# Antibody Fv variants against 3'-phosphatase 5'-polynucleotide kinase

Target, 3'-phosphatase 5'-polynucleotide kinase: MSSFTRRLPPRLHQVSRDKEHSGGRVNYYLAKVEHPRREDQPPYQAECEDIISALGMTFDEGCAFKAIWRSASARTFGGGKAGHDPVYDAQKVQHYGRQMEHVARHKVLSPLEKACTLGTGE

Starting Fv, numbered sequentially along the heavy (H:) and light (L:) chains: VH: QVQLVQSGAEVKKPGASVKVSCKASGYIFTNNKIHWVRQAPGQGLEWMGWIDPNLDETNYAQKVQGRVTMTADTSTSTAYMDLRSLRSDDTAVYYCARDQGIIHAAVWGQGTTVTVSS VL: DIVMTQTPLSLSVTPGQPASISCKSSQSLEDEFGDSQLYWYLQKPGQPPQLLIYEADDLKSGVPDRFSGSGSGTDFTLKISRVEAEDVGIYYCMQVFNSQFTFGQGTKVEIK

Predicted complex (target, then binder):
């Protein structure tokens, strides 16, 4: 077993890959909202996919959002996905953040969206 | 809420063309690629290609390269698949599907039956 | 080109019994972030495909927890712990690479 560098904790992907977890058993994409800010909203179960859908997230937004959600869920509730560590999720967020920036600089607007936004000039 | 509604069934002769429409609603059309997938009677699913309405970009499966054109009309939120030089083995149900990344081929159109017969 | 191979191609199951479907790819489906780009669909008779499992083992919202996925690299498995009548149909695995889809041949699941 080779030792990792001083950048601890060492990645344990070899150990994690040998002992798989079913993502379906630990639903990493659910979160109970115990104290909603809306006055008359009782506590509810939030699902990552519902938020992605409700906001109409783009591909890159959805991928980054799921990585953030999975990382926070694993930290808070434990039982992370086999073969994954927080570094992978952080790298995924960086990657899709850069893709989001690229798209924002070059997005082709629909005619309606152009009509609504483009009066501001160059 | 998110829906993909396709045009009706078509009966065509060999050598003709068919154009299938896929109207999207419930989301911002330019946010996602639209894939086209077909299924011949008694057969599995076969990917045909995608269009990216945001970049006006396409990618076609090799088997249909040269015979297919995929287009999008952002003013009507409608994707189109035009298949030319039809053969009897193009008889299939044609589906459109929305690609929203990791969760994204979860929304499919109802399918359009295209029958190619003499 | 990536080849996706499903076994068995047909499965007849007594209600309440488990079912297991294998999907093998000709290349690793692991992306650079450690996620497997492997999806499972059910196509019920007369319907378009519906997504069951994404990234090999993550259950789509609203899908019953009797469905589970596992596997990594090139070997993947879909399991149904207790088959119900509504589970009848054709199951497909699908890989995504550069936004291109490749489907397995399908596995027909029937109740006997």

All structures and binding effects here are predicted by computation rather than measured at the bench.

## Mutant 1

L:D35S+L:Y54L is predicted to diminish binding sharply. In the starting design, which remains the reference, L:D35 in CDR-L1 forms salt bridges with target R70 and K92 (target residues carry no prefix), and framework L:Y54 rests against Y29. The mutant yields no reliable model of the complex. Lost charge pairing is a plausible cause, but neither mutation is isolated.

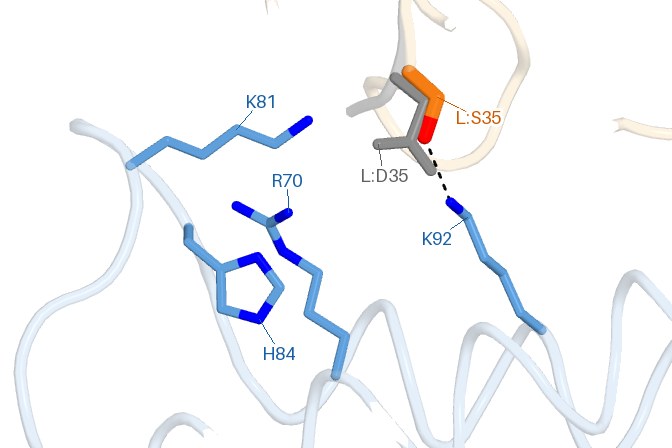
L:D35S near target R70 and K92, with the old side chain gray, the new one orange and target residues blue. These views use one predicted model apiece and draw its polar contacts as dashes; the text counts only contacts that most of the models share.

## Mutant 2

L:L59Y+L:S61T leaves predicted affinity about the same. In CDR-L2, tyrosine reaches R25 where leucine has no stable partner, while threonine keeps serine's hydrogen bond to E47 and adds bonds to E49. The extra contacts bring no clear benefit, and the reference stands.

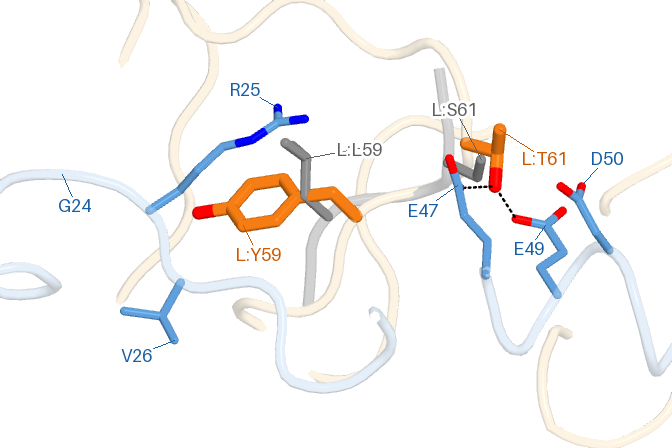
L:L59Y+L:S61T beside target R25, E47 and E49.

## Mutant 3

L:D58K+L:K60Y comes out far behind in the prediction and is dropped. In the reference's CDR-L2, L:D58 touches Y29 and pairs with K81, and L:K60 pairs with E49. The mutant cannot be placed with confidence, perhaps because one complementary charge is reversed and the other removed.

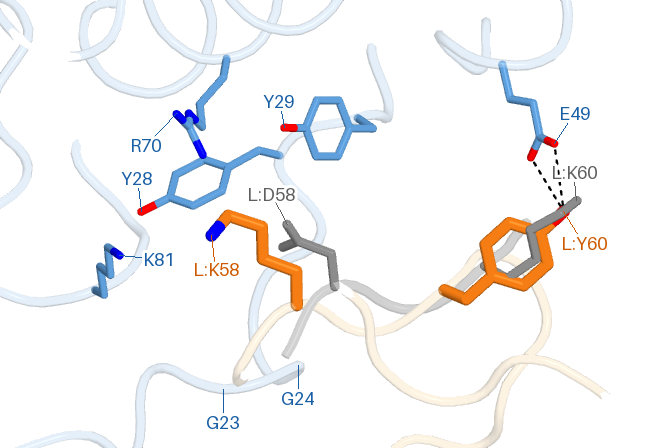
L:D58K+L:K60Y with target Y29, E49 and K81.

## Mutant 4

L:Y54M+L:D57E roughly matches the reference in silico and is not kept. In a shifted pose, methionine gives up Y29 and only grazes E49. Glutamate lies against K81 without aspartate's salt bridge or backbone bond to G23. A new salt bridge from L:D58 to K66 may compensate.

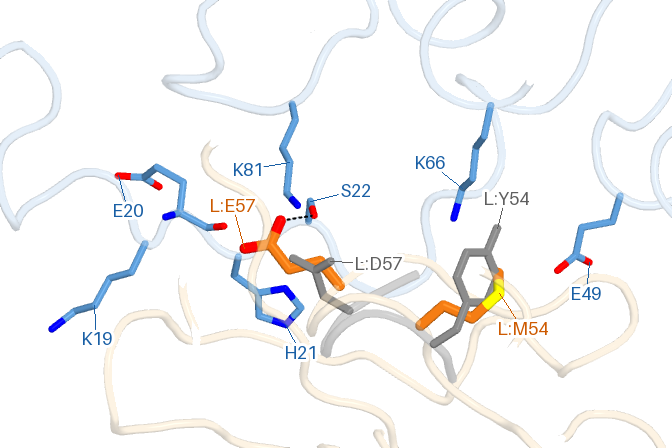
L:Y54M+L:D57E with target E49, K66 and K81.

## Mutant 5

H:Q100I+L:D58M is predicted to boost binding and becomes the reference. In CDR-H3, a glutamine that skims F59 becomes an isoleucine packed against S53. L:M58 gives up the K81 salt bridge but contacts V26 as well as Y29, a hydrophobic pair that should suit methionine. The pose shifts, bringing H:L55 onto V103 and separating L:E55 from R70 and K92. Either mutation could supply the gain.

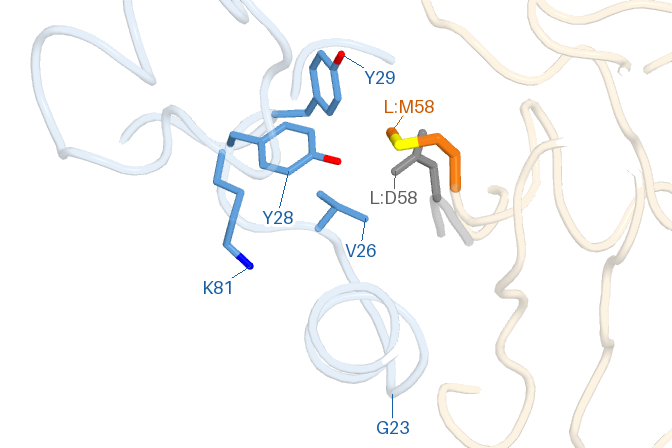
L:D58M beside target V26, Y29 and K81.

## Mutant 6

With L:F33W+L:D35T, predicted affinity decreases steeply, so the reference is unchanged. There, L:F33 lies on a helix at Q91, K92 and H95, near the salt bridges of L:D35. No dependable pose emerges for the mutant. Threonine cannot supply the negative charge, and tryptophan may be too bulky.

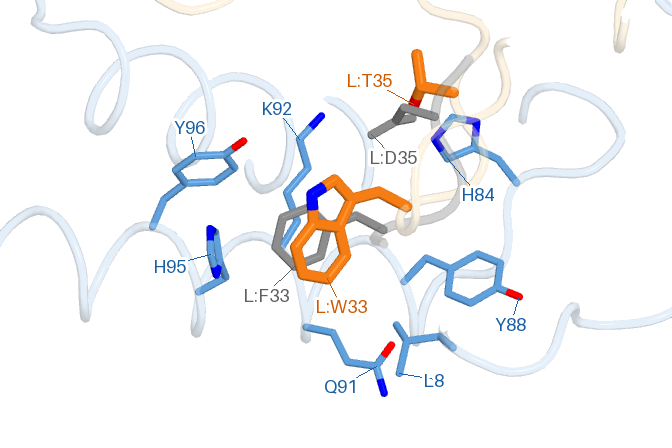
L:F33W+L:D35T with target Q91, K92 and H95.

## Mutant 7

H:N54M+L:F33Y comes out about level in the prediction and is set aside. In CDR-H2, methionine turns asparagine's faint contacts with V103 and K107 into packing, reaches T58 and makes a backbone hydrogen bond to V108. Tyrosine keeps phenylalanine's contacts with Q91, K92 and H95, suggesting that this helix accepts either ring.

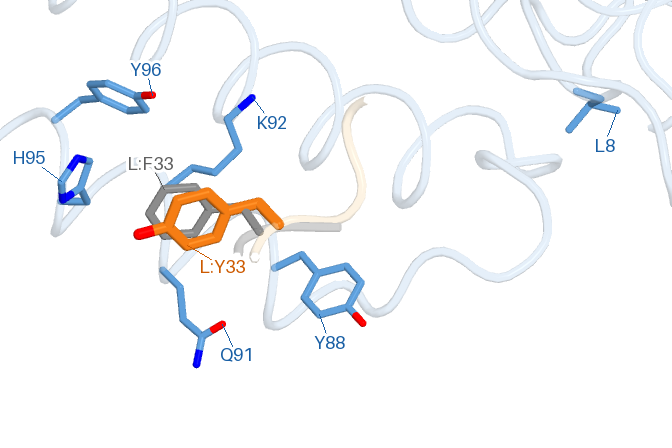
L:F33Y against target Q91, K92 and H95.

## Mutant 8

H:N31S+H:N32F has little effect on predicted binding and is not carried forward. In CDR-H1, serine loses asparagine's hydrogen bond to the G56 backbone, while phenylalanine replaces a marginal M57 contact with packing on M57 and T58. Loss and gain may cancel.

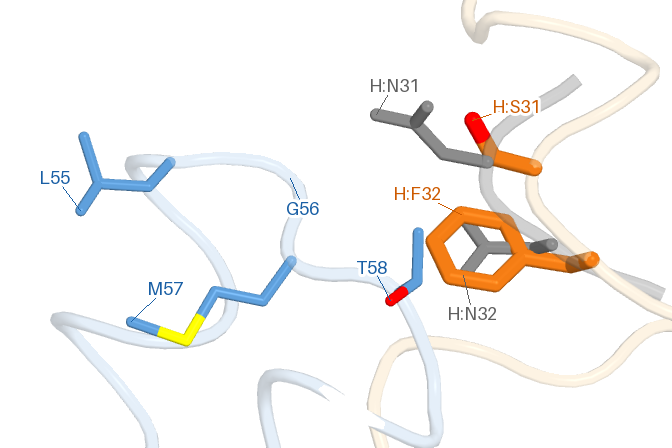
H:N31S+H:N32F beside target G56, M57 and T58.

## Mutant 9

H:G101E+H:I103V underperforms in silico and is discarded. Where glycine only brushes the target, glutamate contacts F59, G62 and C63 and pairs with K66. Valine retains isoleucine's contact with E49. However, the pose moves, taking H:I102 off G62 and C63 and H:L55 off V103. The added bulk in CDR-H3 may displace useful packing.

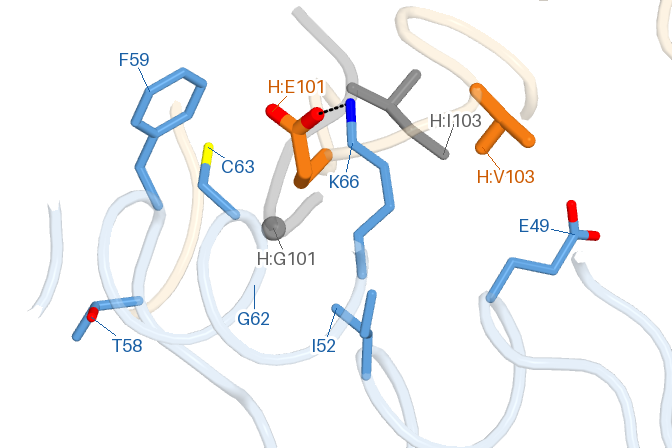
H:G101E+H:I103V with target E49, F59, G62, C63 and K66.

## Mutant 10

Predicted affinity holds roughly steady with H:N54D+L:F97L, and the reference stays. Aspartate converts a faint K107 contact into a salt bridge, whose benefit may be offset by the cost of shedding water. In CDR-L3, neither L:F97 nor L:L97 engages the target consistently.

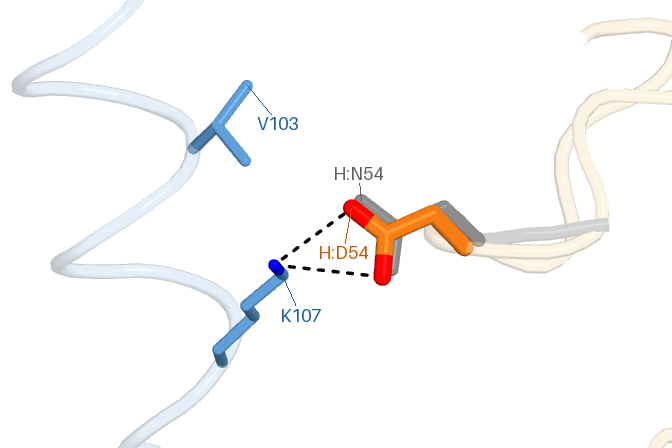
H:N54D near target V103 and K107.

## Mutant 11

H:N54D+L:S36D performs much like the reference in silico and is not adopted. The K107 salt bridge recurs, and L:D36 pairs with K81 where serine has no lasting contact. Adding charge pairs at these sites appears insufficient to improve the design.

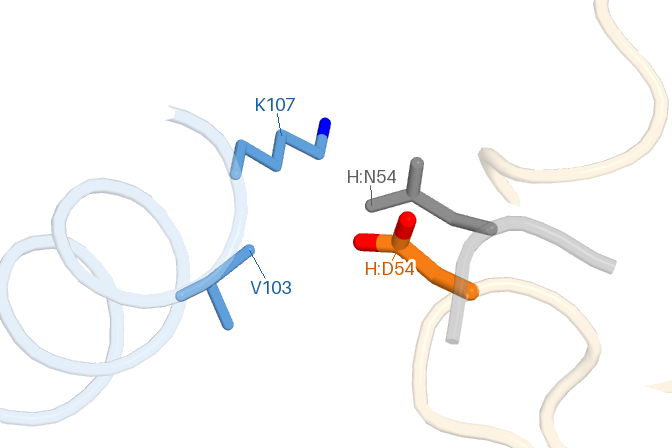
H:N54D with target K107 and V103.

## Mutant 12

L:F33I+L:G34A is predicted to diminish binding and is dropped. Isoleucine loses the ring's contacts with Q91, K92 and H95 and merely grazes Y96. Alanine, like glycine, makes only glancing contacts around R11. In the shifted pose, L:D35 also loses R70. A branched side chain may cover this helix less well than a flat ring, although replacing glycine could also strain the loop.

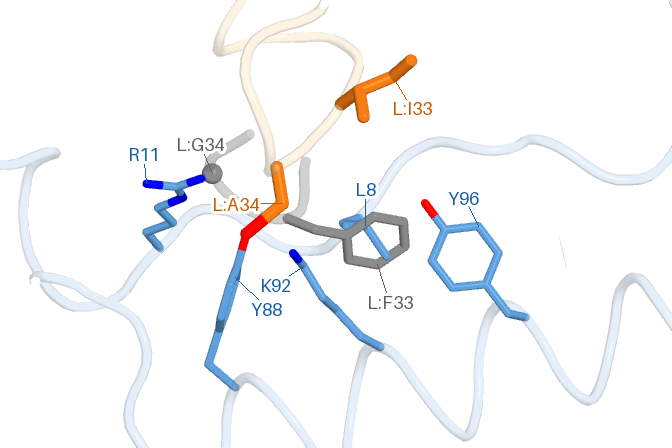
L:F33I+L:G34A near target R11, K92 and Y96, with the old binder laid onto the new pose.

## Mutant 13

H:N32Q+H:I102A comes out ahead in the prediction and becomes the reference. The longer glutamine hydrogen-bonds to the backbone of M57, which asparagine scarcely reaches. Alanine keeps isoleucine's contacts with G62 and C63 but releases K66. The pose adjusts, and L:D35 gains a salt bridge to K81. Better reach in CDR-H1, less crowding in CDR-H3, or both may be responsible.

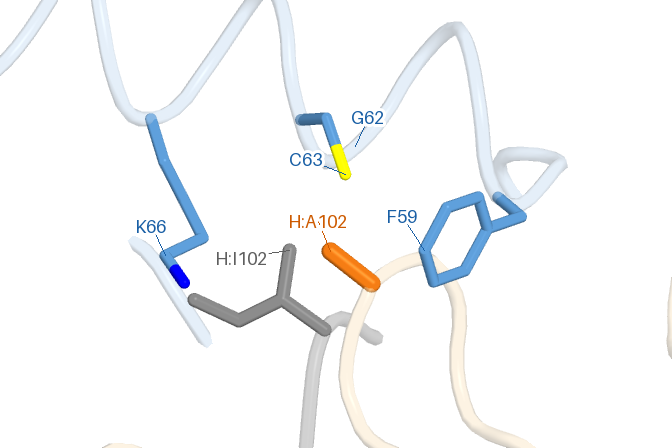
H:I102A beside target G62, C63 and K66.

## Mutant 14

L:E32Y+L:D35Q underperforms by a wide margin in silico and is not kept. Tyrosine exchanges glutamate's faint contacts with Y88 and H95 for packing on L8, P9 and R11, with hydrogen bonds to the latter two. Neutral glutamine, however, forfeits the salt bridges to R70, K81 and K92. Leaving this basic cluster without its acidic partner probably outweighs the new contacts.

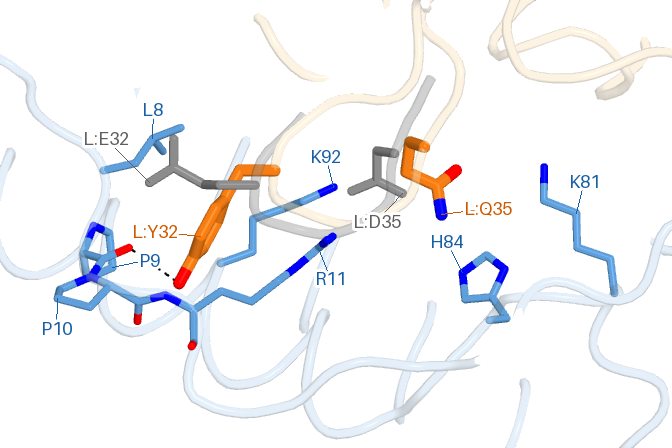
L:E32Y+L:D35Q with target L8, P9, R11, K81 and K92.

## Mutant 15

With H:I100Q+L:N98S, predicted affinity increases, making this mutant the reference. The restored glutamine hydrogen-bonds to S53, which isoleucine can only pack against. Neither L:N98 nor L:S98 in CDR-L3 holds a steady contact. As the pose shifts, L:S61 gains a hydrogen bond to E49. A polar partner may suit S53 in this setting, though an indirect effect of L:N98S remains possible.

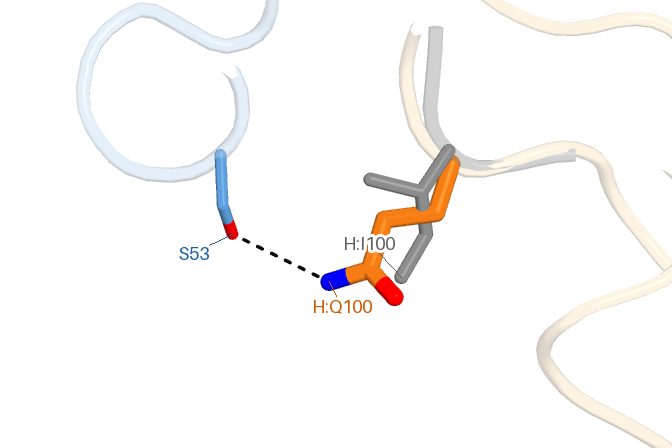
H:I100Q at target S53, with the old binder laid onto the new pose.

## Mutant 16

L:E32F+L:K60R is predicted to diminish binding greatly, and the reference stands. Phenylalanine, like glutamate, makes only slight contact around Y88, and arginine preserves lysine's salt bridge to E49, so the local contacts explain little. The cost may lie in the altered pose, which separates H:Q100 from S53 and L:Y54 from E49.

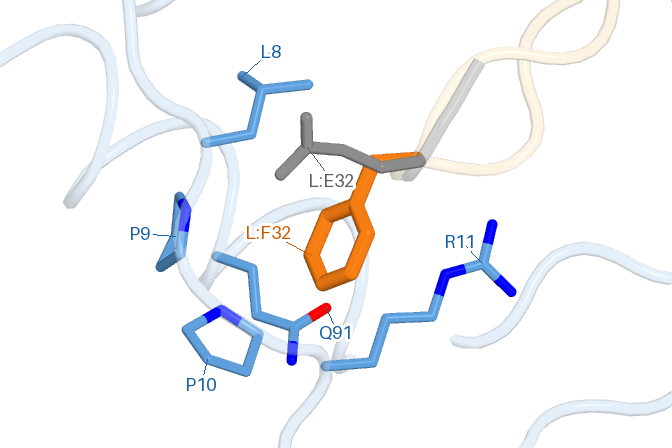
L:E32F near target L8 and Q91, with the old binder laid onto the new pose.

## Overall best design

Mutant 15 is the best design and comes out far ahead of the start in the prediction. It carries H:N32Q+H:I102A+L:D58M+L:N98S, with H:Q100 back at its starting identity, and its interface is modelled with confidence.

Final Fv: VH: QVQLVQSGAEVKKPGASVKVSCKASGYIFTNQKIHWVRQAPGQGLEWMGWIDPNLDETNYAQKVQGRVTMTADTSTSTAYMDLRSLRSDDTAVYYCARDQGAIHAAVWGQGTTVTVSS VL: DIVMTQTPLSLSVTPGQPASISCKSSQSLEDEFGDSQLYWYLQKPGQPPQLLIYEADMLKSGVPDRFSGSGSGTDFTLKISRVEAEDVGIYYCMQVFSSQFTFGQGTKVEIK

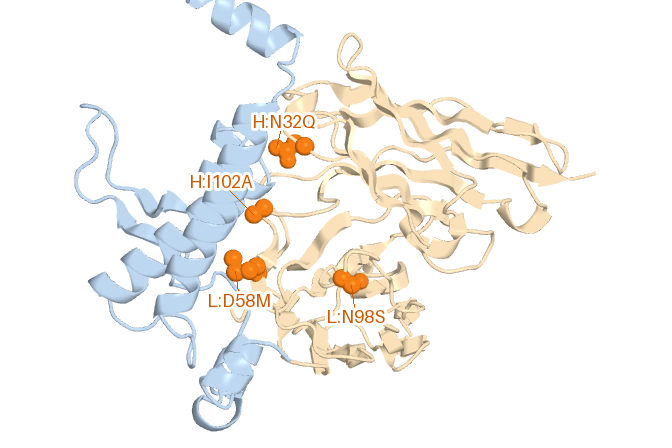
The final complex, with the target pale blue, the binder pale orange and side chains that differ from the start as orange spheres.

## What the predictions favor

On the light chain, the predictions favor aspartate at L:35, facing R70, K81 and K92, and phenylalanine or tyrosine at L:33, against Q91, K92 and H95. In the best model, hydrophobic L:M58 covers V26 and Y29, while L:Y54, L:K60 and L:S61 offer E49 hydrogen bonds and a positive charge.

On the heavy chain, the favored design uses the amides of H:N31, H:Q32 and H:Q100 to bond with the G56 and M57 backbones and with S53. Small H:A102 fits against G62 and C63. Larger side chains supply further packing: H:I103 on E49, H:H104 on F59, and H:L55 on V103 and H106.

The clearest change to avoid is removing the charge at L:35, since every mutant that does so falls far behind in the prediction. Also disfavored are mutants with isoleucine or tryptophan at L:33, an aromatic residue at L:32, lysine at L:58, tyrosine or arginine at L:60, or glutamate at H:101. Each of these comes with a second mutation, so individual blame is uncertain. Extra contacts alone often leave predicted affinity unchanged, and what matters more appears to be keeping the existing ones well aligned.